# Side-chain changes in a minibinder against a DUF866 domain-containing protein

A surface that mixes acidic, basic and aromatic groups requires a binder to match charge and shape at once. The site on this DUF866 domain-containing protein posed that problem to an 83-residue helical minibinder. All structures and binding effects described here were computed, not measured.

Target sequence: MPTFLLMVKAELEGVASLAPAKGAHFCIDVRESAGSEERAGVYVTAADTHDLAGSKGSANFVMKFDKASKHEAYLNVLEIKGVTREITADDSGKFVPVIAFECRGLEPIAYHPEDEWLAKGAGGVAFDPVDLRDDWADFDEKAGEAVSVMGLEARFQLHKGK

Starting binder: MSLKKLVAAKIANLALAVKNGSDVAIGVAEELLEIVNDPDSDAELSSEIGEITRQIAEGTFGEEIDHEFMDEKFAKVQKLLAQ

Structure prediction before any mutation:
């Protein structure tokens, strides 16, 4: 079952850490693994659990690409120790694997950032939520400095550690 | 996370599940209805999601889903969430 890393790069100012909120909904586009179908704008979250048809198994996200499909495609959201992590100030301008998706029957092909991010300023001020639909800026009152997250880019990378 | 965001995310997934005849549609709809049947929720939003849930339940008992009607209901919910 292939696992894909969500790789995120952004330009940080005054930000000590940036990470998806616990239970965040990731808005992604997916494609059919063994076909040509694509679906845009599905939401996946570690907070959901759905039964898999015809089995005792479950997954965080389940779908069919058409009515005639015998099998459901599914996805699990997970953190991988030593691999997935928060973005730190030293990571500004570099791709960081922030979360992983374990997939069967589908593959993630695009990520659309929304508002379920958390940031900490260098002065220790917590920002929740951080909306990354567009560039984000605020003020760290403890540091007396501006904070920002700008130019966010995201891509998926197949994880080798099967 | 706001109630509007949670509902919007689940509505997007529900619309896909309904379109593709996924077995999870009724479970997602029932969960969503529980979320919006809070006394503090918009009564119109709750009513529209209740109707969507009822239509999905009827589909699981052999009635054909009227996809044009469902598309209209999903669009109305999205409009309510955008206010």
């Amino acid at each position: 079952m292939p696992t894909f890393l969500l790789m995120v790069k952004a330009e940080l100012e005054g930000v000590a850490s940036l990470a998806p909120a616990k239970g965040a909904h990731f808005c992604i586009d997916v494609r059919e693994s063994a076909g040509s179908e694509e679906r845009a704008g599905v939401y996946v979250t570690a907070a959901d659990t759905h039964d898999l048809a015809g089995s005792k198994g479950s997954a965080n996200f389940v779908m069919k690409f058409d009515k005639a499909s015998k099998h459901e495609a599914y996805l699990n959201v997970l953190e991988i120790k030593g691999v997935t992590r928060e973005i730190t100030a030293d990571d500004s301008g570099k791709f960081v694997p922030v979360i992983a998706f374990e997939c069967r029957g589908l593959e993630p092909i695009a990520y659309h950032p929304e508002d379920e991010w958390l940031a900490k300023g260098a002065g220790g001020v917590a920002f929740d939520p951080v909306d990354l639909r567009d560039d984000w800026a605020d003020f760290d009152e403890k540091a007396g400095e501006a904070v920002s997250v700008m130019g966010l880019e995201a891509r998926f990378q197949l994880h080798k550690g099967k | 996370m706001s109630l509007k965001k949670l509902v919007a995310a689940k509505i997007a997934n529900l619309a896909l599940a309904v379109k593709n005849g996924s077995d999870v549609a009724i479970g997602v709809a029932e969960e969503l209805l529980e979320i919006v049947n809070d006394p503090d929720s918009d009564a119109e939003l709750s009513s529209e999601i209740g109707e969507i849930t009822r239509q999905i339940a009827e589909g699981t008992f052999g009635e054909e889903i009227d996809h044009e009607f469902m598309d209209e209901k999903f669009a109305k919910v999205q409009k309510l969430l955008a206010q």

## 1. A9D

Binder A9, in helix 1, lay against target H25 and Y43. Given A9D, the variant was expected to fall far short of the starting design in binding. No reliable pose emerged, possibly because nearby target E114 and E116 repelled the carboxylate.

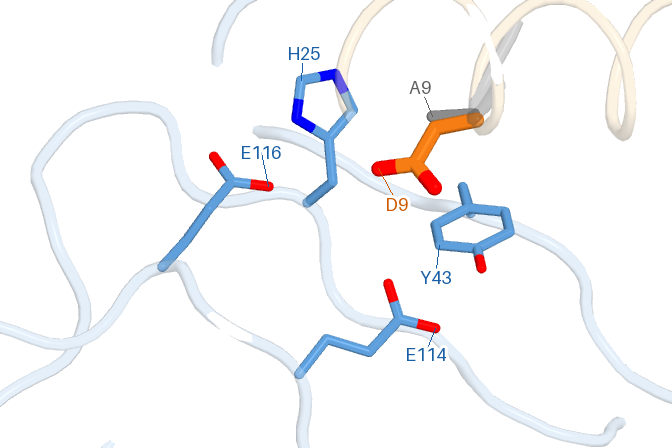
A9D overlaid on the earlier pose near target H25, Y43, E114 and E116, with the old side chain gray, the new one orange and target residues blue. Only one of the repeated predictions is pictured each time, with dashes for its possible hydrogen bonds; only those that persist from model to model count as bonds in the text.

## 2. K10S and K19Q

In helix 1, binder K10 formed a salt bridge with target D48, while K19 only grazed target K67. With K10S and K19Q, predicted affinity fell sharply. The binder could not be placed with confidence. Losing the salt bridge was a plausible cause, although neither change was tested alone.

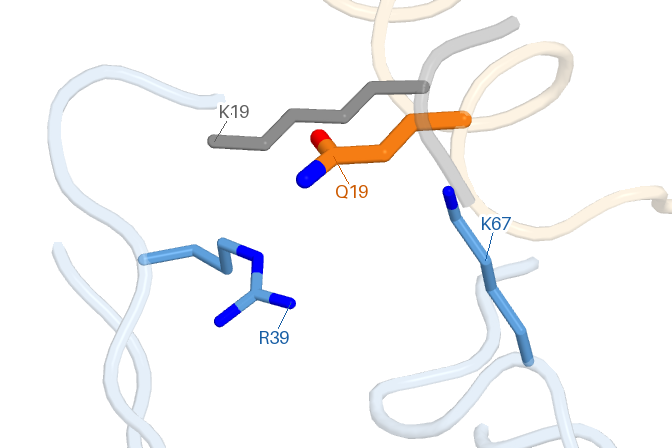
K19Q with target R39 and K67.

## 3. A9R and N20Y

Binder A9 touched target H25 and Y43, and N20, further along helix 1, rested on target K64 and hydrogen-bonded to its backbone. Together, A9R and N20Y improved predicted binding, and both were carried forward.

R9 kept the alanine's contacts and formed salt bridges with target E114, D115 and E116, despite lying near target R133. Y20 hydrogen-bonded to target R39 and packed against R39, K64, F65 and D66. Elsewhere, the backbone of binder D23 gained a hydrogen bond to target E72, while binder K5 lost its bridges to E114 and E116. Charge pairing and broader packing may both have contributed.

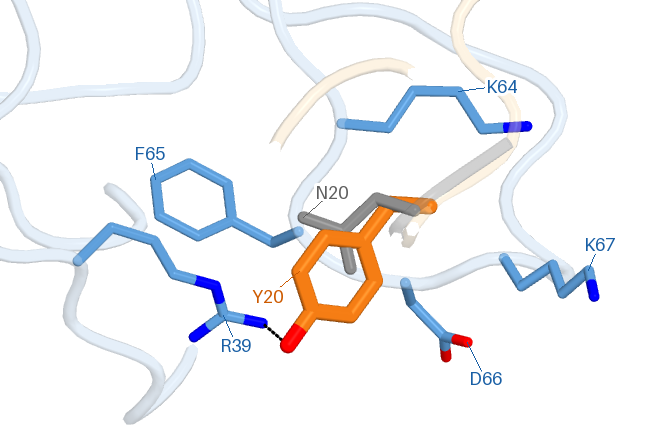
N20Y with target R39, K64, F65, D66 and K67.

## 4. R9F

Binder R9 linked target H25 and Y43 to the acidic E114–E116 loop. The R9F variant was predicted to bind much less strongly than the best design so far. F9 packed against H25, Y43 and E116 but could form no salt bridges, and binder H67 lost its hydrogen bond to target K67. Packing apparently could not replace the positive charge.

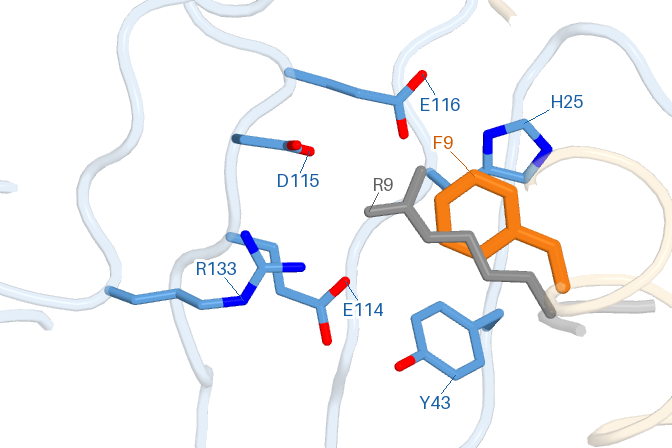
R9F with target H25, Y43, E114, D115, E116 and R133.

## 5. V24F

Binder V24, in helix 2, sat against target H50 and V62. After V24F, computed affinity was far lower. No dependable pose was found, and the ring may have been too large for the space.

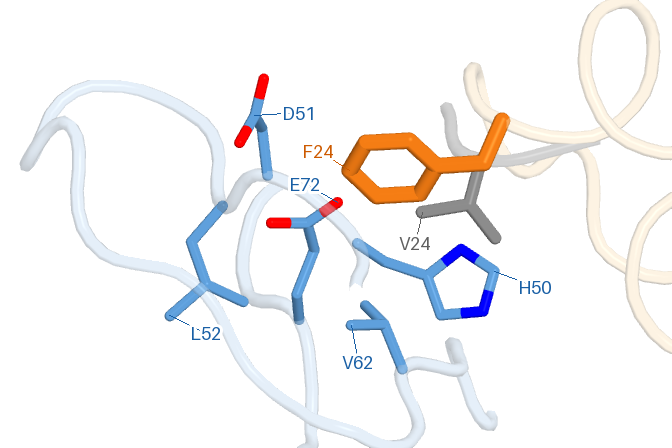
V24F with target H50, D51, L52, V62 and E72.

## 6. L16W and G21D

Binder L16, in helix 1, contacted target R39 and M63, and the backbone of loop residue G21 hydrogen-bonded to target K64. With L16W and G21D, the modelled interaction lost strength against the best design so far.

W16 kept R39 and hydrogen-bonded to the backbone of target A40, but left M63. D21 touched target K64 and E72, bringing like charges together at E72. Binder K5 and R9 gained packing on the acidic loop, but Y20 lost target F65, and S22 and D23 lost their hydrogen bonds to E72. Either bulk or repulsion could have been responsible.

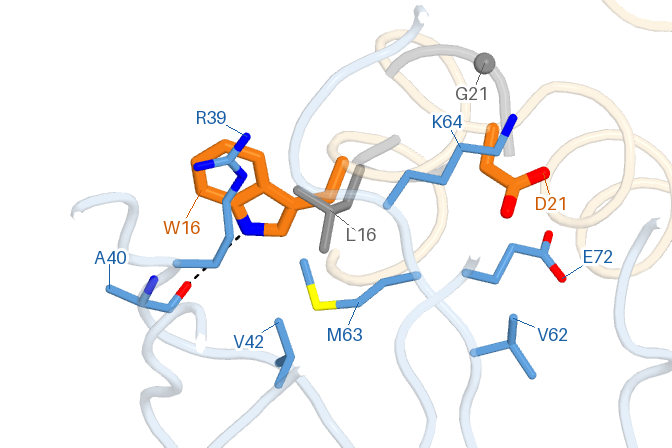
L16W and G21D with target R39, A40, V42, V62, M63, K64 and E72.

## 7. Y20R

Binder Y20 hydrogen-bonded to target R39 and lay along K64–D66. Given Y20R, the variant was expected to bind far more weakly than the best design so far. Its pose was uncertain. A positive charge was probably ill-suited to the neighborhood of target R39, K64 and K67.

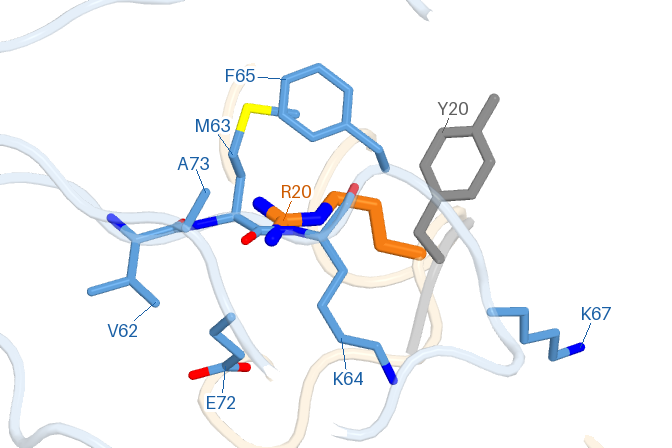
Y20R overlaid on the earlier pose, with target V62, M63, K64, F65, K67, E72 and A73.

## 8. M1K

The binder's N-terminal M1 rested on target H25. With M1K, predicted affinity dropped steeply, and no reliable pose remained. The methionine's small contact did not readily explain so large an effect.

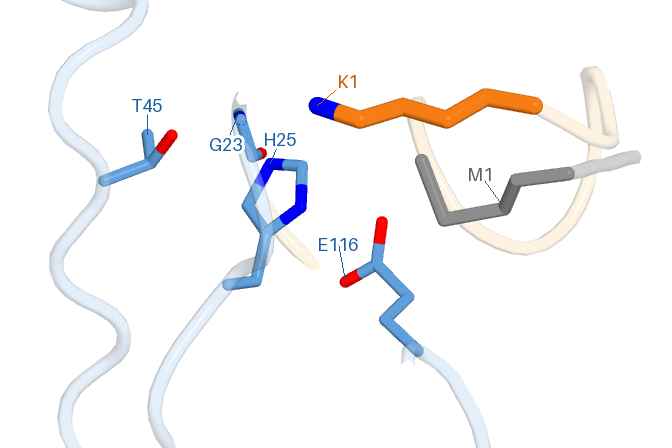
M1K overlaid on the earlier pose, with target G23, H25, T45 and E116.

## 9. Y20M

The ring of binder Y20 covered target R39 and K64–D66, with a hydrogen bond to R39. Y20M weakened predicted binding. M20 still touched K64 and D66, and its backbone hydrogen-bonded to K64, but contact with R39 and F65 was gone. Binder K19 also came near the like-charged R39. This comparison suggested that tyrosine's ring and hydroxyl were useful in their own right.

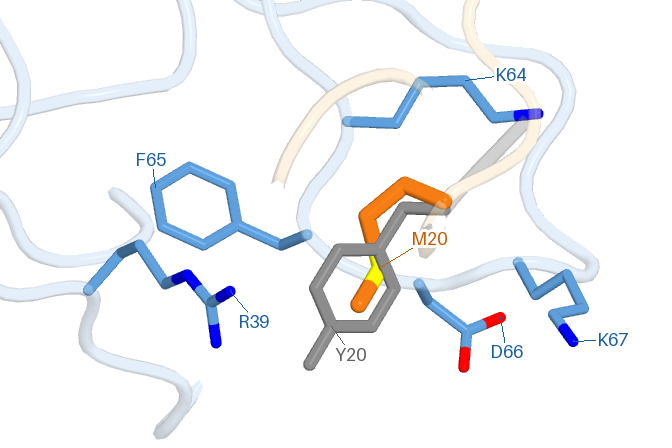
Y20M with target R39, K64, F65, D66 and K67.

## 10. M1G and L6F

Binder M1 packed against target H25, which L6 in helix 1 only brushed. The variant carrying M1G and L6F was predicted to bind much less strongly than the best design so far. It had no trustworthy pose. Lost methionine packing or crowding by phenylalanine might have been the cause, but the two were not separated.

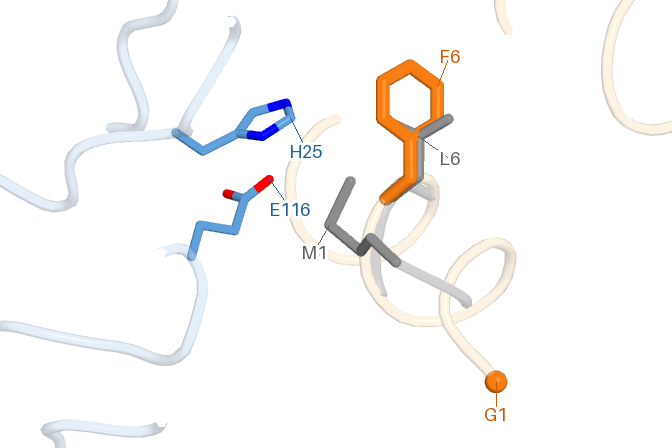
M1G and L6F overlaid on the earlier pose, with target H25 and E116.

## 11. N13D

Binder N13, in helix 1, hydrogen-bonded to the backbone of target Y43 and touched Y43 and F61. After N13D, computed affinity was much lower, and the binder's placement was uncertain. Aspartate has nearly the same shape but lacks the amide's hydrogen-bond donor, and its charge was probably costly to bury.

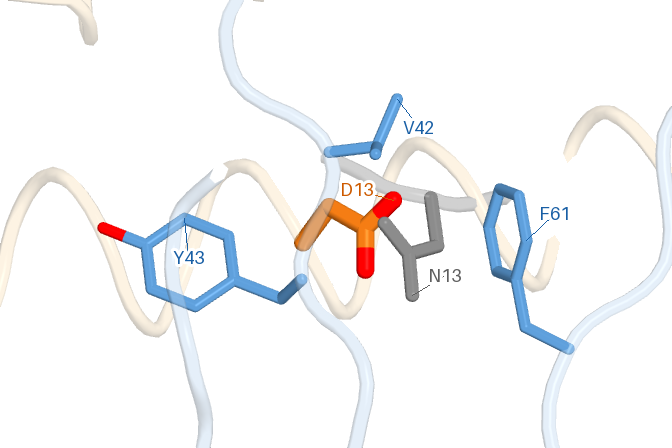
N13D with target V42, Y43 and F61.

## 12. E64N

Binder E64, in a loop, made only marginal contact with target K67. The modelled interaction of the E64N variant was far weaker than that of the best design so far. N64 made no persistent target contact, binder G21 lost its backbone hydrogen bond to target K64, and R9 no longer lay near target R133. Attraction to K67 may have mattered, but the contacts did not explain the size of the loss.

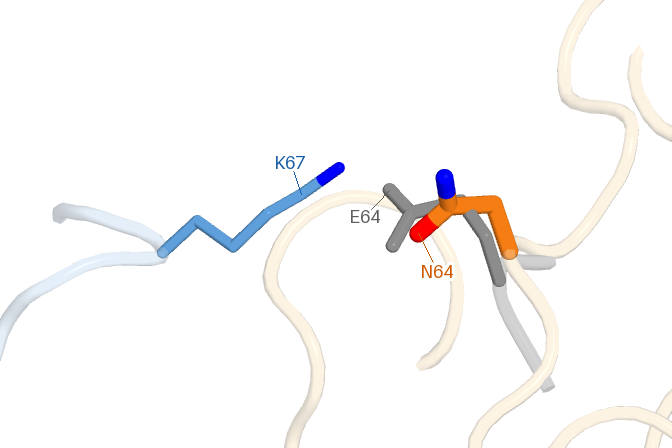
E64N with target K67.

## 13. D23S

Binder D23, in the loop before helix 2, touched target A53 and made a backbone hydrogen bond to target E72, whose negative charge lay close to its own. Given D23S, the variant was expected to surpass the best design so far in binding, and the change was kept. S23 retained the backbone bond and added a side-chain hydrogen bond to E72, although binder G21 lost its bond to target K64. Exchanging repulsion for a hydroxyl donor probably explained the gain.

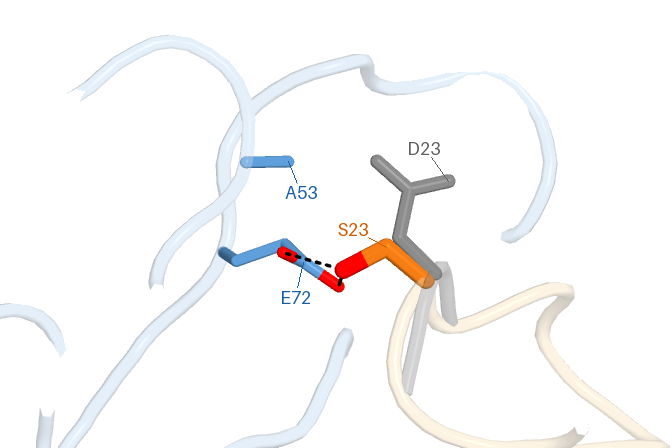
D23S with target A53 and E72.

## 14. A12P

Binder A12, in helix 1, lay against target Y43. With A12P, predicted affinity rose, and the change was carried forward. P12 still touched Y43, while binder R9 gained packing on target E116 and N13 on target F61. Proline usually strains a helix, so a subtle reseating of helix 1 was only a tentative explanation.

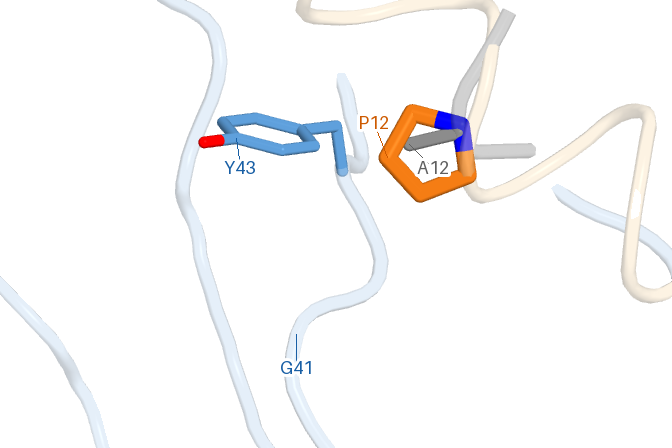
A12P with target G41 and Y43.

## 15. V24I and H67N

Binder V24 contacted target H50 and V62, and binder H67, in helix 4, hydrogen-bonded to target K67. V24I with H67N had essentially no effect on predicted binding, and the pair was not kept. I24 preserved the valine's contacts, whereas N67 scarcely reached K67. Both changes may have been tolerated, or their effects may have cancelled.

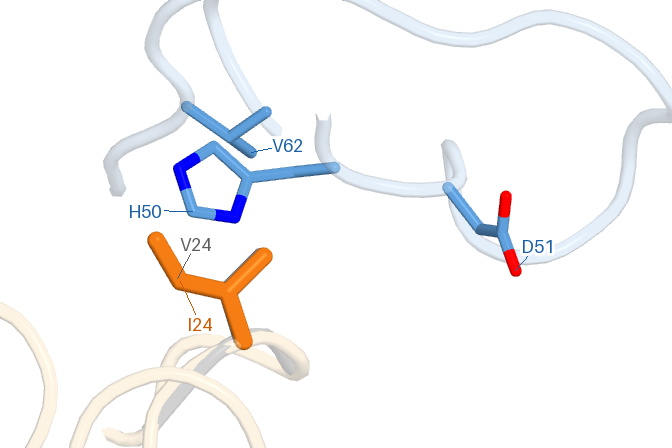
V24I with target H50, D51 and V62.

## 16. R9A and S23Q

Binder R9 packed on target H25, Y43 and E116 and paired with the acidic loop, while S23 hydrogen-bonded to target E72. The variant with R9A and S23Q was predicted to bind far less strongly than the best design so far. No reliable pose was obtained. Lost salt bridges were a likely factor, as with R9F, but the longer glutamine may also have fitted poorly.

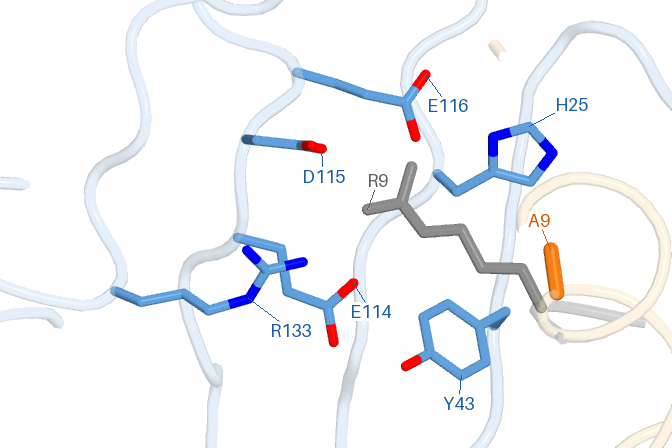
R9A overlaid on the earlier pose, with target H25, Y43, E114, D115, E116 and R133.

## The best design and the target's preferences

The best design came from variant 14 and carried A9R, A12P, N20Y and D23S. It was predicted to bind far better than the starting design, with a confidently modelled interface.

Final binder: MSLKKLVARKIPNLALAVKYGSSVAIGVAEELLEIVNDPDSDAELSSEIGEITRQIAEGTFGEEIDHEFMDEKFAKVQKLLAQ

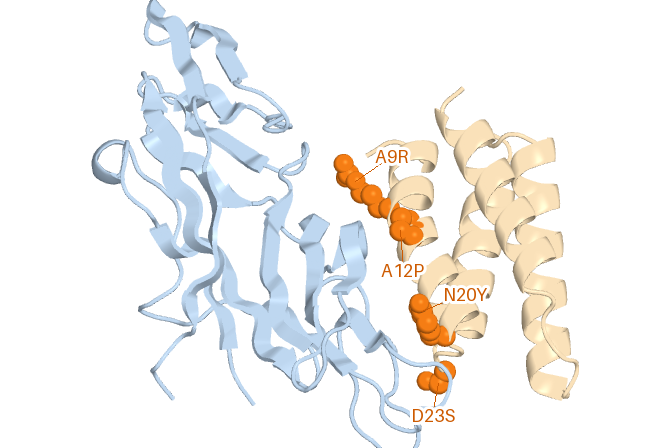
The final complex, with the target pale blue, the binder pale orange and side chains that differ from the start as orange spheres.

The predictions favored an interface carried by helix 1 and the following loop: arginine at binder position 9 facing target E114–E116, a neutral amide at 13 for the Y43 backbone, tyrosine at 20 across R39 and K64–D66, and serine at 23 for E72. Proline was preferred to alanine at 12, and a branched aliphatic residue at 24 suited target H50 and V62. Less direct evidence supported keeping binder K10 opposite target D48 and L16 against target M63.

The predictions disfavored acidic residues at binder positions 9, 13 and 23, phenylalanine at 9 or 24, and arginine or methionine at 20. They also favored leaving binder M1 and E64 in place, despite their sparse contacts.